# Mutating a nanobody against the putative esterase AF_2264

Target, the putative esterase AF_2264: MEKDLKRFFKRDRFAEFLGIELLEAGEGYAKSRMQISKEHLNGIGTVHGGAIFTLADFTFAVASNSHGKVTVAINADISFMNAAKEGALIAEAREISRNHKLGTYTVEIKNDNGKLVAIFQGLAYIKKKEIECSK

Starting nanobody, numbered sequentially along the chain: QVQLVESGGGLVQAGGSLRLSCAASGFDFDDYSFYWYRQAPGKEREWVAAIYDGNGRTEYADSVKGRFTISRDNAKNTVYLQMNSLKPEDTAVYYCYVYVKDEYWGQGTQVTVSA

Structure prediction before any mutation:
């Protein structure tokens, strides 16, 4: 199951472009890491909010799809708490609630020192179709 | 038990080359991404290079781009850092890093580049 999720989400070319690594995936949970590089920085030298959002959104997508059904985002909200400029960012997605149609998730984004950089809330719609993993 | 053991450090003159190795054991090597970091005396540890799982995409810090090459040999469970055109500012302890349910660091290998 974890291997199948990792294989499926390696298809995300945008996450790959940003250097996002999926560290852990389980039912309703995911953890990802992004090594900060110059390409992530905005014009004032801090990590671009869009890069942080992409890290959070990717981790949310893994967590919400971790139950085996195709699951798509229908709402996402992010609050940026502290700037980041070097080191790595760690995102942890946790399922808050799930029924047969909807799932809600929180993603915390922290730096290497455990300081909260951002918090993300996602709402996902669960489709009837199963995730198909190819070799 | 996850282990990372670096080797290949030493003393070299500016302009020279070294090849660092990181031997990994205790986990399924092929499934994980590896990073090199370095730490000069009195400075914070800094990222140097990454090699991602899958097809082995690589990424480098600006300060080493074009001079350093990270690679992996999955048959030997080993990650390499080829360091060319070395400069005195490359002097540091070099660390290998992997995440396998937790962070793991090697013991480090000293690289000293003399003028």
């Amino acid at each position: 199951m974890e291997k199948d999720l990792k294989r499926f989400f390696k298809r995300d070319r945008f996450a790959e472009f940003l250097g996002i690594e999926l560290l852990e995936a389980g039912e309703g949970y995911a953890k990802s890491r992004m090594q900060i590089s110059k390409e992530h920085l905005n014009g004032i030298g801090t990590v671009h909010g869009g890069a942080i959002f992409t890290l959070a959104d990717f981790t949310f997508a893994v967590a919400s799809n971790s139950h085996g059904k195709v699951t798509v985002a229908i709402n996402a909200d992010i609050s940026f708490m502290n700037a980041a400029k070097e080191g790595a960012l760690i995102a942890e997605a946790r399922e808050i609630s799930r029924n047969h149609k909807l799932g809600t998730y929180t993603v915390e984004i922290k730096n290497d020192n455990g300081k909260l950089v951002a918090i993300f809330q996602g709402l996902a719609y669960i489709k009837k179709k199963e995730i198909e993993c190819s070799k | 038990q996850v282990q990372l053991v670096e080797s290949g450090g030493g003393l070299v003159q500016a302009g020279g080359s070294l090849r660092l190795s990181c031997a990994a054991s205790g986990f399924d090597f092929d499934d994980y991404s590896f990073y090199w970091y370095r730490q000069a005396p009195g400075k914070e540890r800094e990222w140097v290079a990454a090699i991602y799982d899958g097809n082995g995409r690589t990424e480098y810090a600006d300060s080493v781009k074009g001079r350093f090459t990270i690679s992996r040999d999955n048959a030997k469970n080993t990650v390499y850092l080829q360091m060319n055109s070395l400069k005195p500012e490359d002097t540091a302890v070099y660390y290998c890093y992997v995440y396998v349910k937790d962070e793991y660091w090697g013991q480090g290998t000293q690289v000293t580049v003399s003028a």

None of these binders was made or assayed, and all structures and outcomes are computed predictions.

Trial 1. The binder mutations Y35F in CDR1 and Y52F in CDR2 underperformed the starting design in silico. Y35 had hydrogen-bonded to target E21 and R33, while Y52 had rested against target G19. Phenylalanine keeps the ring but lacks the hydroxyl, so lost hydrogen bonding at position 35 was a plausible cause, although the variant could not be placed reliably on the target.

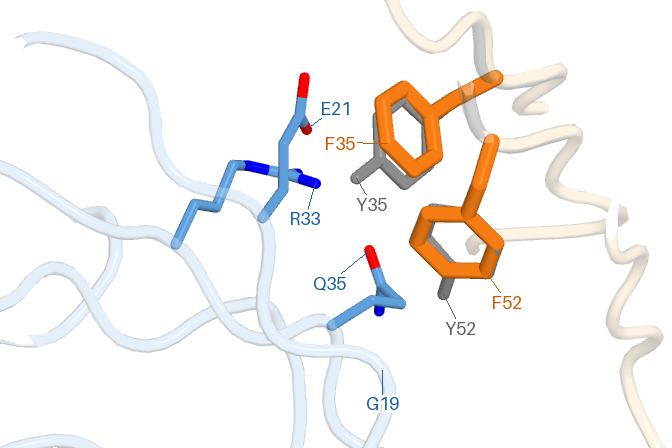
Y35F and Y52F laid onto the earlier pose, with old side chains in gray, new ones in orange, and target G19, E21, R33 and Q35 in blue. In every panel, a dashed line is a polar contact in that particular model; the discussion ignores those that don't recur across predictions.

Trial 2. Pairing S33N in CDR1 with D53Y in CDR2 gave a variant that greatly underperformed the running best, still the starting design. Binder S33 had hydrogen-bonded to target E21, and D53 had formed a salt bridge with target K10. The new contacts were uncertain, and neither mutation could be blamed alone.

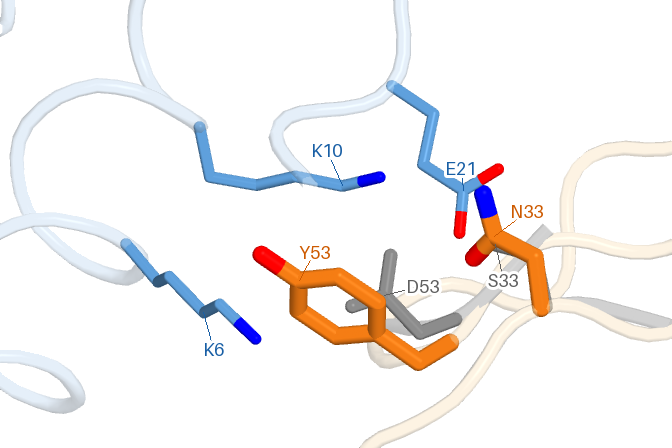
S33N and D53Y with target K6, K10 and E21.

Trial 3. Y52I in CDR2 with Y97W in CDR3 underperformed in silico. Binder Y52 had covered target G19, whereas Y97 had only grazed target R33. A flat ring may suit the exposed backbone of a glycine better than a branched side chain does, but no dependable model of the complex emerged to show this.

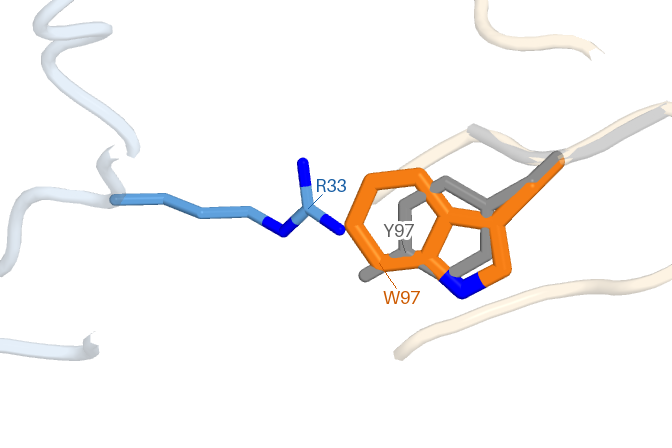
Y97W laid onto the earlier pose beside target R33.

Trial 4. The triple mutant Y35N, D53S and Y97N underperformed by a wide margin. It shortened the side chain that had reached target E21 and R33, removed the charge paired with target K10, and gave up a ring near R33. Its placement was unresolved, but these losses may have added up.

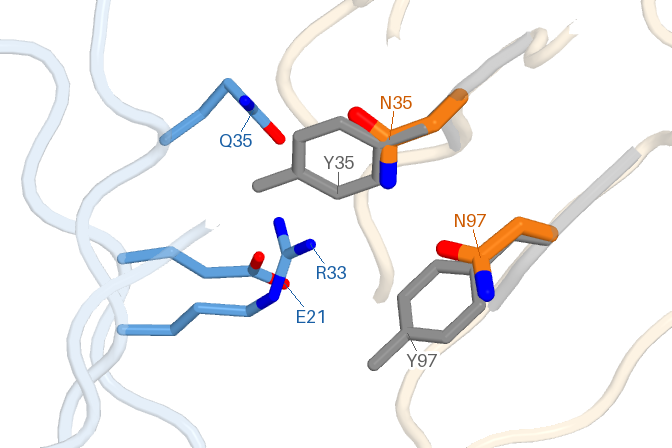
Y35N and Y97N superimposed on the earlier pose, with target E21, R33 and Q35.

Trial 5. With Y35Q and the CDR2 mutation G54Y, the binder heavily underperformed the running best. Glutamine can form hydrogen bonds, but it lacks the reach and the ring with which Y35 had engaged target E21 and R33. Tyrosine also added bulk where G54 had brushed target K10. Either could have mattered, and the modelled complex was too uncertain to decide.

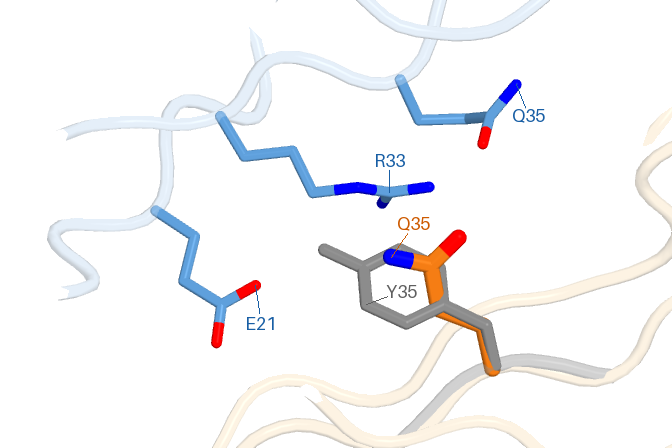
Y35Q laid onto the earlier pose near target E21, R33 and Q35.

Trial 6. On its own, G54W underperformed in silico. Binder G54 had made only slight contact with target K10, so little direct interaction was there to lose. The new arrangement was uncertain, but a large, rigid indole may have crowded the site or restricted the loop.

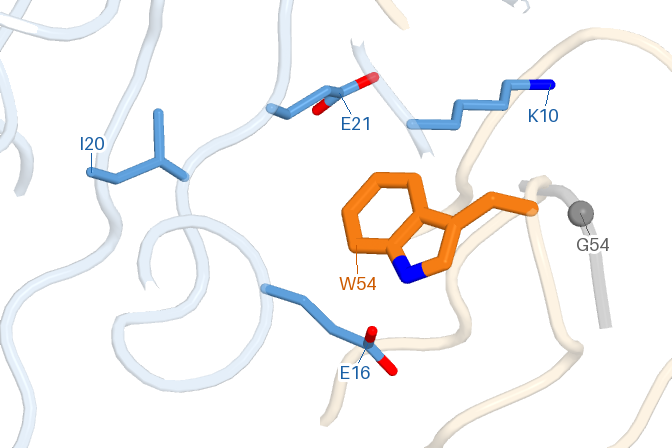
G54W with target K10, E16, I20 and E21.

Trial 7. The CDR3 mutations Y97Q, Y99L and K101R together underperformed markedly, leaving the starting design as the running best. Binder Y99 had lain against target L23 and E24 and hydrogen-bonded to E24 and K31, while Y97 and K101 had scarcely met the target. A leucine side chain cannot make those bonds, which made Y99L the likeliest cause, though the new contacts could not be established.

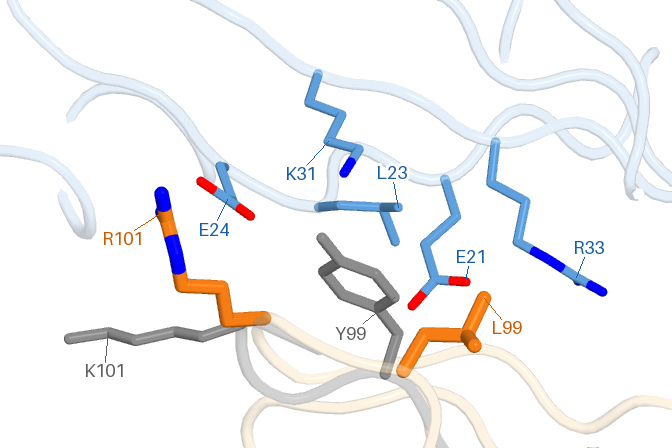
Y99L and K101R overlaid on the earlier pose, with target E21, L23, E24, K31 and R33.

Trial 8. The CDR2 mutations G54Q and N55R together outperformed the starting design in silico, and both were carried forward. Binder Q54 settled against target K10 and E16, where glycine had only skimmed K10. N55 had lacked a lasting contact, but R55 formed a salt bridge with target E16 and lay along target R13. These long, flexible side chains apparently gained enough to offset the like charges of the arginines, although their separate contributions were unknown.

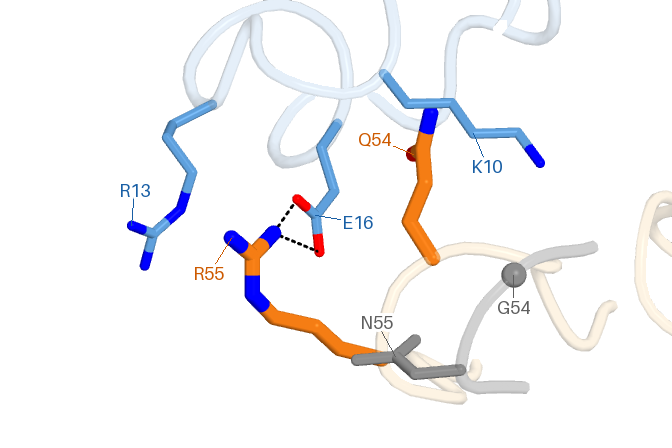
G54Q and N55R with target K10, R13 and E16.

Trial 9. Added alone, D53Y greatly outperformed the running best and was retained. The binder exchanged its salt bridge to target K10 for a ring lying against K6, K10 and E21, whose hydrocarbon stems can accommodate an aromatic face. Hydrogen bonds appeared between the D31 backbone and target K6, the S33 backbone and target E21, and Q54 and the target I20 backbone, while binder K101 lost a salt bridge to target E2. A closer fit probably outweighed the lost charge pairs. This cast suspicion on S33N in trial 2, although that variant had also lacked Q54 and R55.

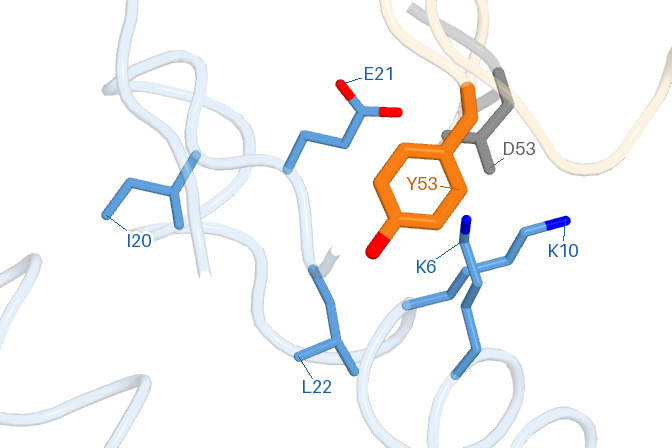
D53Y with target K6, K10, I20, E21 and L22.

Trial 10. D31Q, Y52L and K101Y, one in each CDR, strongly underperformed the new running best. Binder D31 had bonded to target K6 through its backbone, Y52 had covered target G19, and K101 had lightly met target E24. Losing the ring at position 52 again accompanied a decline, but without a credible placement the contacts could not explain the result.

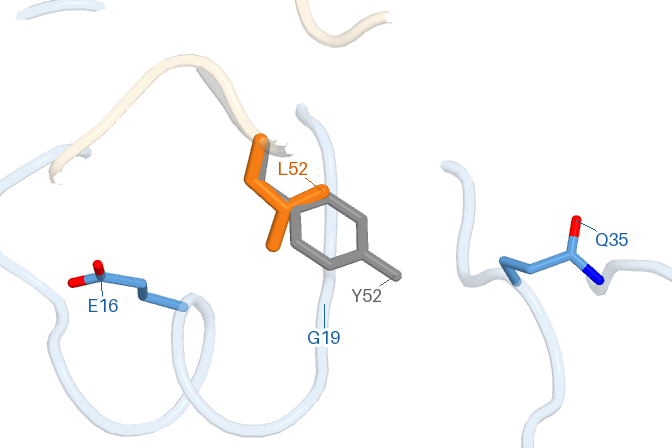
Y52L laid onto the earlier pose near target E16, G19 and Q35.

Trial 11. A variant carrying D28N, Y35M and Y53L underperformed severely in silico. It lost the charge that had paired with target K3, the hydroxyl bonded to target E21, and the ring set against target K6, K10 and E21. Its position on the target was doubtful, and any of these losses could have contributed.

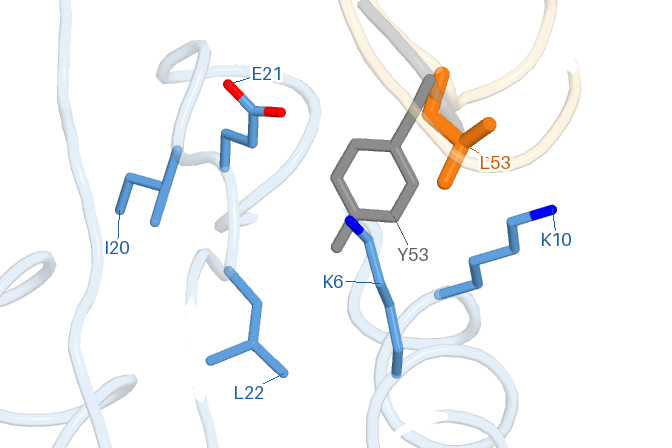
Y53L superimposed on the earlier pose, with target K6, K10, I20, E21 and L22.

Trial 12. When Y32W, Y52H and Y97E were combined, the binder underperformed by a large margin. Y32 had sat loosely by target K6 and E21, Y52 against target G19, and Y97 at the edge of target R33. Extra bulk at position 32 or a smaller, more polar ring at 52 might have hurt, but no trustworthy geometry was obtained.

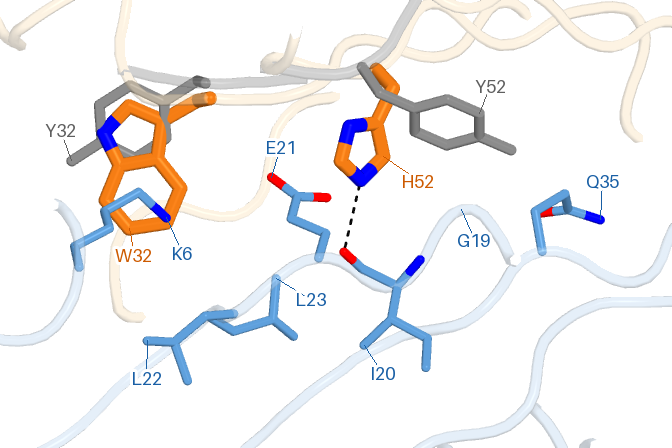
Y32W and Y52H with target residues including K6, G19, E21 and Q35.

Trial 13. The single mutation Y53G greatly underperformed in silico. It removed the whole side chain that had nestled against target K6, K10 and E21, and the binder no longer had a well-defined placement. Together with trial 9, this suggested that the tyrosine helped seat CDR2, though glycine may also have loosened the loop.

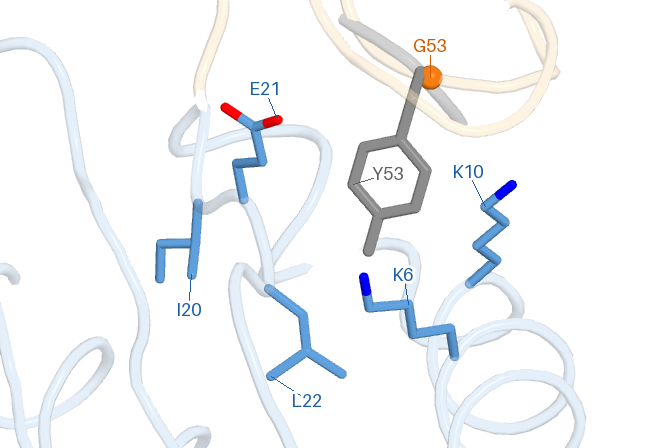
Y53G with target K6, K10, I20, E21 and L22.

Trial 14. Together, D31L and Y35Q markedly underperformed the running best. Binder L31 lost the backbone hydrogen bond to target K6. Q35 only brushed target E21, R33 and Q35, where tyrosine had bonded to E21 and leaned on R33. Elsewhere, binder S33 lost its backbone bond to target E21, Y37 its bond to target Q35, and W47 its contact with target S37. The disturbance thus seemed to spread from CDR1 into the framework contacts.

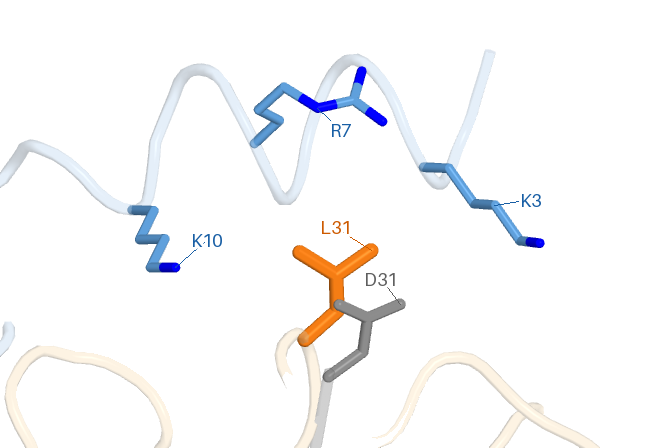
D31L with target K3, R7 and K10.

Trial 15. Y32D alone underperformed heavily in silico. Binder Y32 had made only glancing contact with target K6 and E21, and D32 still grazed K6. However, binder D31 lost its backbone bond to K6, Y53 its packing against K6, and R57 its packing against target F17. A carboxylate near target E21 and the binder's own acidic residues may have displaced the loops.

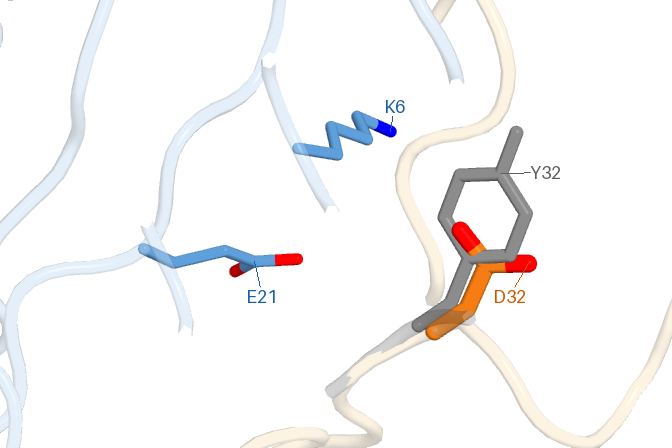
Y32D with target K6 and E21.

Trial 16. D30E and Y32V in CDR1, with D102G in CDR3, outperformed the running best in silico and were kept. Binder E30 made a backbone hydrogen bond to target K10, where D30 had had no steady partner. V32 only skimmed target E21, and position 102 had no persistent contact before or after. Binder Y53 gained a hydrogen bond to the target L22 backbone, and the R55 backbone gained one to target E16. The benefit may have come from better seating of the loops, but it could not be assigned to one mutation.

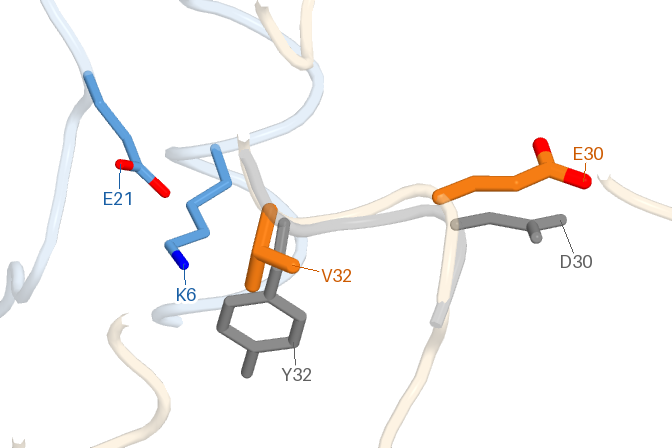
D30E and Y32V with target K6 and E21.

The design from trial 16 was the best overall. It carried D30E, Y32V, D53Y, G54Q, N55R and D102G, and it greatly outperformed the starting nanobody in silico, with a confidently predicted interface.

Final design: QVQLVESGGGLVQAGGSLRLSCAASGFDFEDVSFYWYRQAPGKEREWVAAIYYQRGRTEYADSVKGRFTISRDNAKNTVYLQMNSLKPEDTAVYYCYVYVKGEYWGQGTQVTVSA

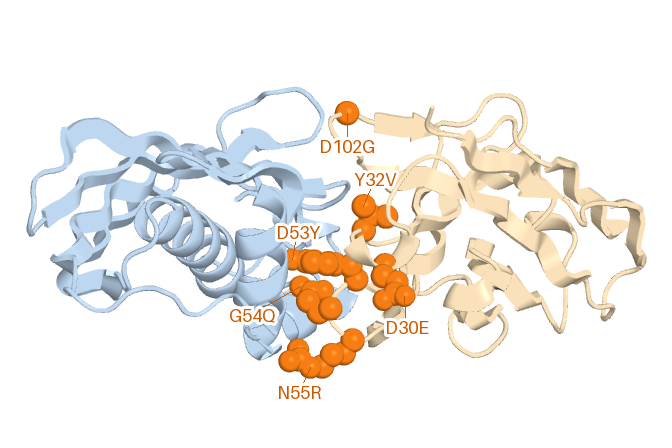
The whole final complex, with the target in pale blue, the binder in pale orange, and side chains that differ from the start as orange spheres.

Against this target, the predictions favor a CDR2 that fits closely against long, charged side chains and exposed backbone. The clearest preference is for tyrosine at binder position 53, lying against target K10 and E21 and bonding to the L22 backbone. Long polar side chains at 54 and 55, supported as the pair Q54 and R55, reach target K10, R13 and E16.

The predictions also favor keeping binder Y35 for target E21, Y52 for target G19, and Y99 for target L23 and E24, although these were changed only in combinations. In the final model, acidic binder residues D28 and D31 pair with target K3, and S33 fits against target E21. Binder Y37, W47, R57, E59, D62 and K65 extend the interface but were never varied.

The changes to avoid are glycine at 53, tryptophan at 54 and aspartate at 32, where neutral valine was accommodated. Replacing Y35 or Y52 is also disfavored, since every variant that did so underperformed in silico.